Interviewer: What is the target?

Designer: A putative repair and recombination protein from Caudoviricetes, the tailed phages; the sequence may be just one domain of it. The binder is a nanobody.

Interviewer: Here are the sequences, each numbered sequentially rather than by an antibody scheme.

Target: MDLKTIQDWWKEDSKIDEVLLDESSLKIPRLHQKYLTLYNEFTIGQKRKAQQLKKLRHSKYLYYSGKADPQIYVANPFPHRLLKTDVQEWIGVDDEVAAVEMELEYYNTTVAALDNILKQIHQMSFNIKNAIEWRKFTSGG

Starting nanobody: QVQLQESGGGLVQPGGSLRLSCAASGTTERLILMGWYRQAPGKERELVASILSSDGAFYAESVEGRFTISRDNVKNTLYLQMNSLKPEDTAMYYCRDFERQSWGQGTQVTVSS

Co-folded model of the target and the binder:
């Protein structure tokens, strides 16, 4: 599931039939459940990925500091001695770290979009209620 | 690098069924967020179905009720059961790993009228 798909689904799901306001109101709980399920799944995944990144950065800190298991240097030689500030710069450009950071960014942007959609669903319920009351007012009851 | 290989496509008559498979290799990690996309000639690639860590599934409206996504976590294999196929389902079908942004090479599904 990517951001474009979520946005396209919300584009269709956010349409309100102003003629059939009662039917539009009845779909709100199902829409809320749909996007809440996605939000909860992506929030869990976001936290897992953030923890994975934290562990990977620590592993890379050990590697670039010369403190990793000796077997790691046999497979991936690193013939440099770095100052502490240089270690952080090397971690920041490490290809494995960058890949996990992009995976985390996928979760970050998706969670933010879903959070916004859930807020709009809440506002949509309020807007439908107001439209029904306005119709009663203008029709004289 | 995860490698995804789709299979199970082919030619089928309207109303028929096919089961697509996507085998994952090149990783020992469980693939959590997976999905099926399709691309008809001259059209953009679109999501057909996706599966979440809870095995909850989401479907495009055009296929809901006809298609079922599932997976076998032991075999690291994703499935798409396609029933009541229509000519508009004709497309190249792709498997995707969302976390790694990886795609398979695709399997052709053709529903002849």
């Amino acid at each position: 599931m990517d951001l474009k798909t979520i946005q396209d689904w919300w584009k269709e799901d956010s349409k309100i039939d102003e003629v059939l306001l009662d039917e539009s109101s009845l779909k709100i709980p199902r829409l809320h459940q749909k996007y809440l399920t996605l939000y909860n799944e992506f929030t869990i995944g976001q936290k897992r990925k953030a923890q994975q990144l934290k562990k990977l950065r620590h592993s890379k800190y050990l590697y670039y500091s010369g403190k990793a298991d000796p077997q790691i240097y046999v497979a991936n030689p690193f013939p440099h001695r770095l100052l502490k500030t240089d270690v952080q710069e090397w971690i920041g450009v490490d290809d494995e770290v960058a890949a996990v950071e992009m995976e985390l960014e996928y979760y970050n942007t998706t969670v933010a979009a879903l959070d916004n959609i859930l807020k709009q669903i809440h506002q949509m319920s309020f807007n439908i209620k107001n439209a029904i009351e306005w119709r009663k007012f203008t029709s004289g009851g | 690098q995860v490698q995804l290989q789709e299979s199970g496509g082919g030619l089928v008559q309207p109303g028929g069924s096919l089961r697509l498979s996507c085998a994952a290799s090149g990783t020992t990690e469980r693939l959590i967020l997976m999905g099926w996309y399709r691309q008809a000639p001259g059209k953009e690639r679109e999501l057909v179905a996706s599966i979440l860590s809870s095995d909850g599934a989401f479907y495009a409206e055009s296929v809901e009720g006809r298609f079922t996504i599932s997976r076998d976590n032991v075999k690291n294999t994703l499935y798409l059961q396609m029933n009541s196929l229509k000519p508009e389902d004709t497309a190249m079908y792709y498997c995707r790993d969302f976390e790694r942004q990886s795609w398979g090479q695709g399997t052709q599904v053709t529903v002849s009228s």

Where is the site?

Designer: Mostly on helices, where the target presents W9, the stretch from K34 to K49, E103 and Y107, with M1 and D2 on a loop. Every structure and binding effect here is computed rather than measured.

Interviewer: The first candidate changes the binder's L to I at position 31, I to F at 32 and L to F at 52. Does that hurt or help?

Designer: It helps predicted binding greatly, and becomes the incumbent, the best design so far. In CDR1, I32 only grazes the target's R48, whereas F32 lies against I44, G45, R48 and Y107. In CDR2, F52 adds the target's F42 to leucine's contact with E41. Position 31 makes no steady contact either way, and the binder's S53 loses its hydrogen bond to E41. The rings probably cover the helix better, though no edit is isolated.

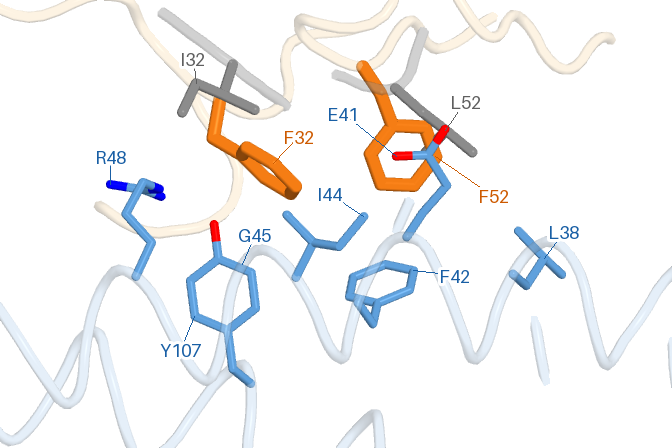
I to F at 32 and L to F at 52 near target E41, F42, I44 and R48, with old side chains gray, new ones orange and target residues blue. Throughout, dashed lines are the polar contacts of just the one model drawn; the discussion ignores those that don't recur across predictions.

Interviewer: What about L to D at position 33? Worth it?

Designer: Probably not; binding is predicted to fall sharply, with no reliable placement on the target. The binder's L33 rests on the target's F42, and a charged aspartate is likely costly to bury there.

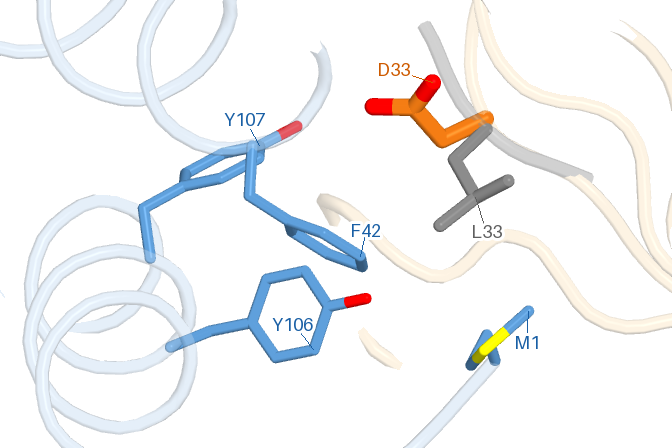
L to D at 33, overlaid on the incumbent's pose, near target F42, Y106 and Y107.

Interviewer: Does affinity rise or fall with F to L at 32, F to N at 52, S to G at 54 and F to K at 98?

Designer: Predicted affinity falls heavily, and no convincing complex forms. The edits remove both new rings, the hydroxyl bonding to the target's E41, and the CDR3 ring against its M1 and Y106. Any of these could matter.

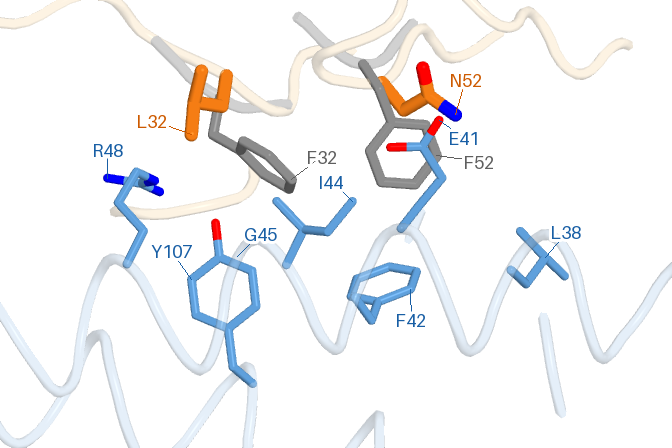
F to L at 32 and F to N at 52, overlaid on the incumbent's pose, near target E41, F42 and R48.

Interviewer: Say whether L to V at 33, F to Q at 52 and F to S at 58 hurt or help.

Designer: They hurt badly in the prediction, leaving the pose uncertain. The binder's F58 spans the target's M1, W9, T37 and L38, which serine is too small to do. Both residues touching the target's F42 also change, so blame cannot be assigned.

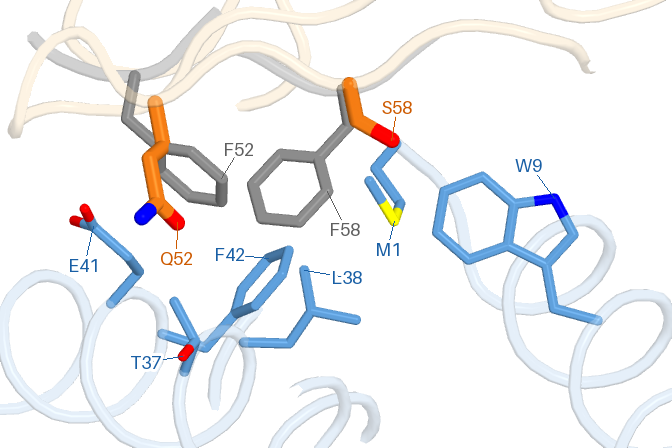
F to S at 58 and F to Q at 52, overlaid on the incumbent's pose, near target W9, L38 and F42.

Interviewer: Is G to A at position 56 worth making?

Designer: Probably, yes. A gain in binding is predicted, and this becomes the incumbent. Glycine has no steady contact, while alanine reaches the target's E41; the methyl may fill a small gap or steady CDR2. The binder's F32 shifts from I44 to E41, and the gain comes despite its R96 losing a salt bridge to the target's D2.

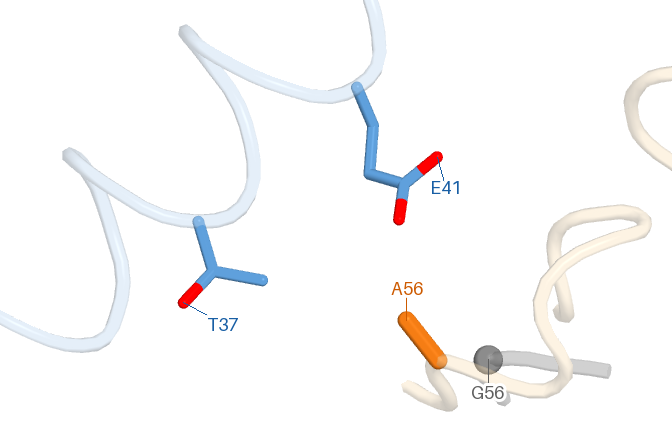
G to A at 56, with target T37 and E41.

Interviewer: Is affinity lost or gained with R to P at 30, S to V at 53, D to G at 55 and F to Y at 98?

Designer: It is predicted to be gained, and all four carry forward. The first three positions have no steady target contact before or after. Y98 keeps phenylalanine's packing on the target's M1 and adds a hydrogen bond to its backbone, as does the binder's framework Y37. F32 moves back from E41 to I44, while the binder's L33 and L47 lose contact with F42 and T5, respectively. The new bonds are a plausible cause, but loop shape could contribute too.

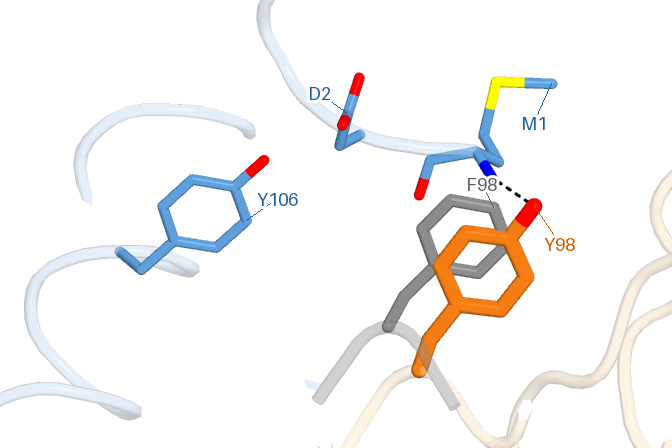
F to Y at 98, with target M1, D2 and Y106.

Interviewer: Do F to S at 52, Y to V at 59, R to K at 96 and E to K at 99 help or hurt?

Designer: They hurt predicted binding severely, with no dependable pose. The binder's E99 forms a salt bridge with the target's R48 and a hydrogen bond with Y107, so lysine would bring like charges together. Serine also removes the ring now touching L38, E41 and F42. The binder's Y59 and R96 have only marginal contacts to lose.

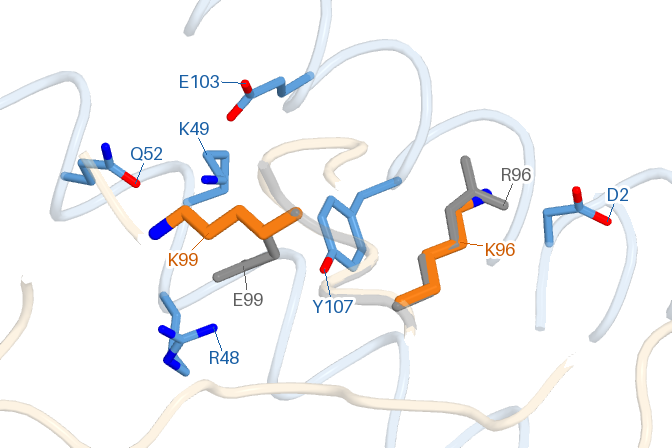
E to K at 99 and R to K at 96, overlaid on the incumbent's pose, near target D2, R48 and Y107.

Interviewer: How about F to T at position 52 alone?

Designer: Probably not worthwhile; a large drop in binding is predicted. Threonine still touches the target's E41 and even hydrogen-bonds to it, but loses L38 and F42. The binder's L47 regains T5. Apparently neither addition replaces that hydrophobic coverage.

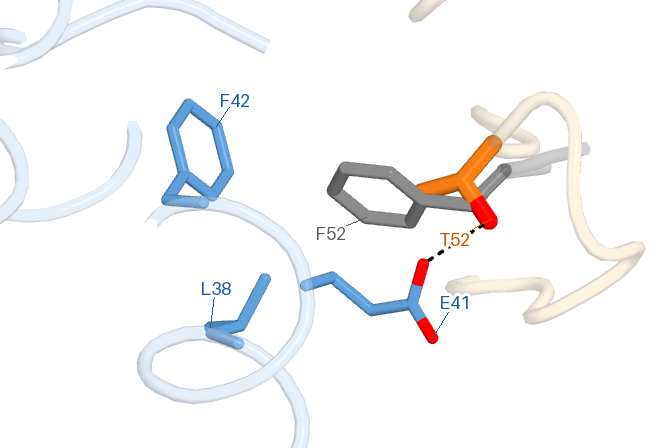
F to T at 52, with target L38, E41 and F42.

Interviewer: What happens to affinity with A to R at 56, R to Y at 96, Y to V at 98 and E to Y at 99?

Designer: A steep loss is predicted, with no trustworthy docking. Valine cannot make tyrosine's hydrogen bond to the target's M1, and position 99 loses the charge that pairs with R48. Arginine may also crowd the space beside E41, but these effects are inseparable.

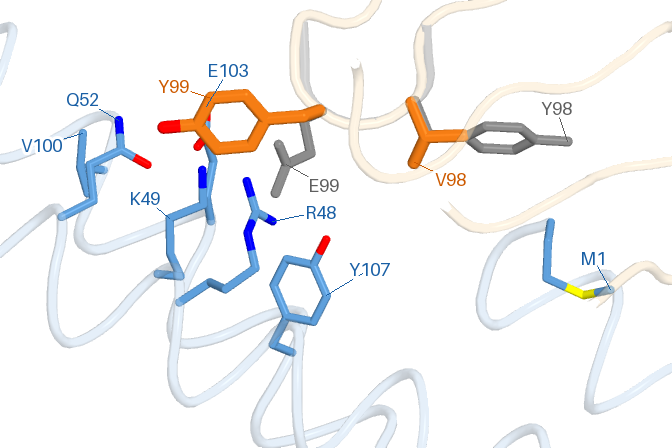
E to Y at 99 and Y to V at 98, overlaid on the incumbent's pose, near target M1, R48 and Y107.

Interviewer: Say whether F to G at 32, F to M at 52 and E to L at 99 help or hurt.

Designer: They hurt greatly in the model, which finds no clear pose. Glycine leaves nothing to cover the target's I44, G45 and R48, leucine cannot form the salt bridge, and flexible methionine may be a poor substitute for a flat ring.

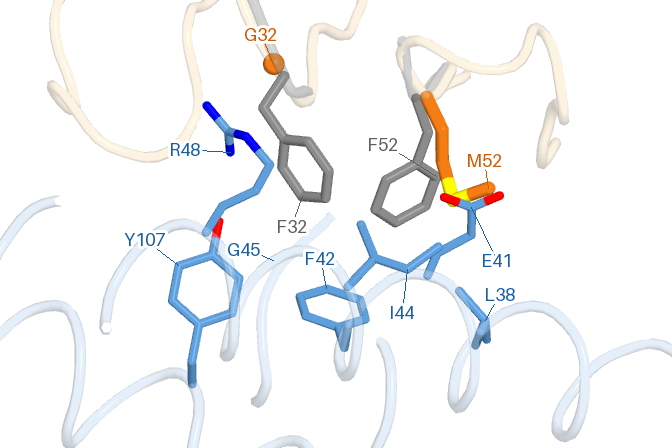
F to M at 52 and F to G at 32, overlaid on the incumbent's pose, near target L38, F42, I44 and R48.

Interviewer: And F to Y at position 52? Worth it?

Designer: Probably not; predicted binding drops sharply, and the placement becomes unreliable. The only addition is a hydroxyl. Perhaps it lacks room or a bonding partner where the ring meets the target's L38, E41 and F42, though no new contacts are available to confirm that.

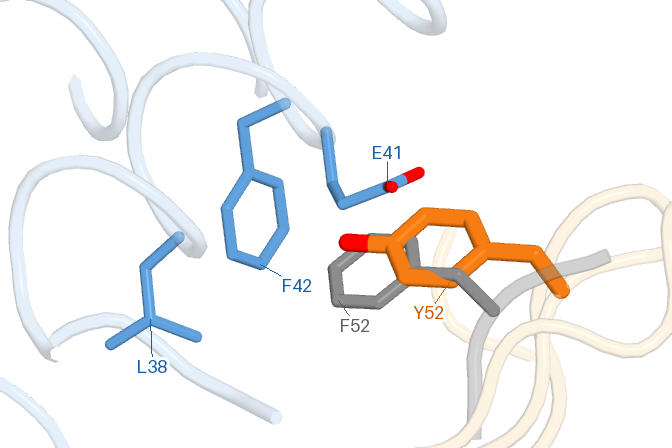
F to Y at 52, with target L38, E41 and F42.

Interviewer: Does Y to R at position 98 lose or gain affinity?

Designer: Neither, by prediction, so the incumbent stays. Arginine gives up the packing and hydrogen bond at the target's M1 for a salt bridge with E103 and packing on Y106. The exchange appears roughly even.

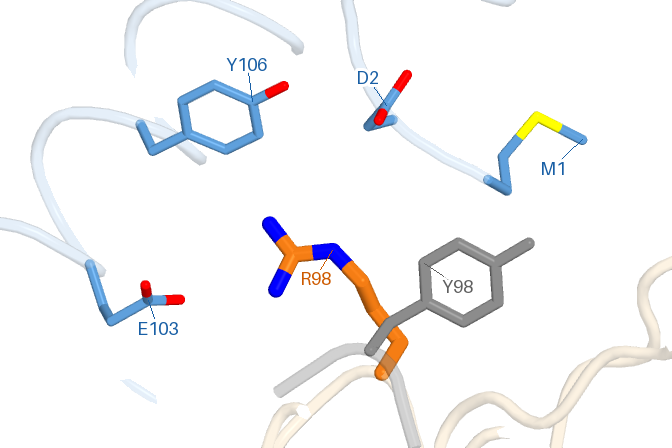
Y to R at 98, with target M1, E103 and Y106.

Interviewer: Do S to N at 50, Y to F at 98 and E to V at 99 hurt or help?

Designer: They hurt predicted binding, though less drastically than the other losses. The binder's S50, Y98 and Y37 all hydrogen-bond to the backbone of the target's M1, and all those bonds vanish. N50 hardly reaches M1, while F98 still lies against it. V99 swaps its predecessor's polar bonds for packing on E103, Y106 and Y107. F32 slides from I44 and R48 toward E41 and F42, and L33 regains F42. The new packing seemingly cannot repay the lost bonds.

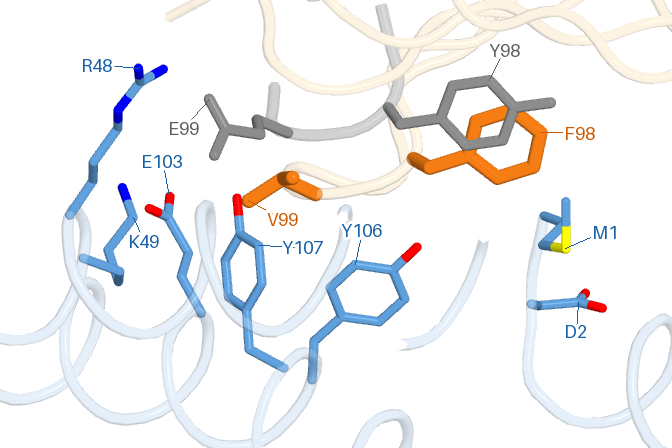
E to V at 99 and Y to F at 98, with target M1, R48, E103 and Y107.

Interviewer: Is it worth changing F to H at 32, S to Q at 54, F to I at 58 and Y to W at 59?

Designer: Probably not; much weaker binding is expected, with no settled pose. Histidine is more polar than F32, glutamine may be too long to keep serine's bond to the target's E41, and isoleucine probably cannot match F58's reach across M1, W9, K34, T37 and L38.

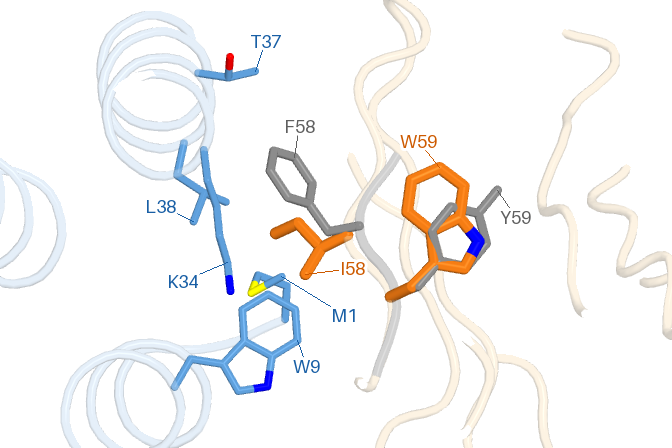
F to I at 58 and Y to W at 59, overlaid on the incumbent's pose, near target W9, K34 and L38.

Interviewer: Is affinity gained or lost with F to L at 32, F to Y at 52, F to T at 58 and Y to R at 59?

Designer: Much is predicted to be lost, again without a credible pose. Three packing phenylalanines change together. Tyrosine at 52 is very damaging alone, so this says little about the other edits.

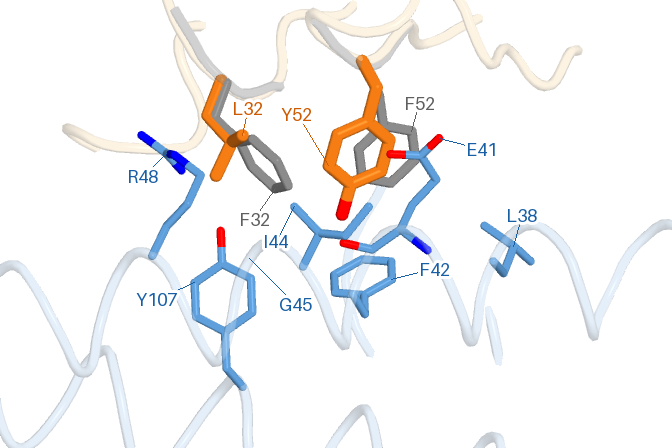
F to Y at 52 and F to L at 32, overlaid on the incumbent's pose, near target L38, F42 and R48.

Interviewer: Which design comes out best?

Designer: The incumbent, whose edits give it P30, I31, F32, F52, V53, G55, A56 and Y98. Its predicted binding is far better than the start's, with moderate confidence in the interface.

Final nanobody: QVQLQESGGGLVQPGGSLRLSCAASGTTEPIFLMGWYRQAPGKERELVASIFVSGAAFYAESVEGRFTISRDNVKNTLYLQMNSLKPEDTAMYYCRDYERQSWGQGTQVTVSS

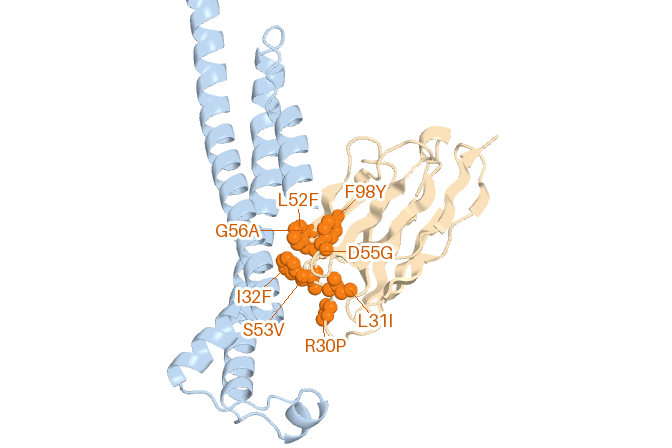
The final complex, with the target pale blue, the binder pale orange and side chains differing from the start as orange spheres.

Interviewer: What does this target want from a binder?

Designer: The predictions favor phenylalanines along its helix: binder position 32 over I44, G45 and R48, 52 over L38, E41 and F42, and 58 around W9, T37 and L38. The evidence is firmest at 52, since the others change only alongside other edits. Beside the target's E41, they favor alanine at 56, with serine retained at 54.

The binder's Y37, S50 and Y98 offer hydroxyls to the backbone of the target's M1, although arginine at 98 does about as well through E103. Glutamate at 99 suits the target's R48 and Y107. The predictions argue against aspartate at 33, threonine or tyrosine at 52, and combinations that strip away the rings or these polar bonds.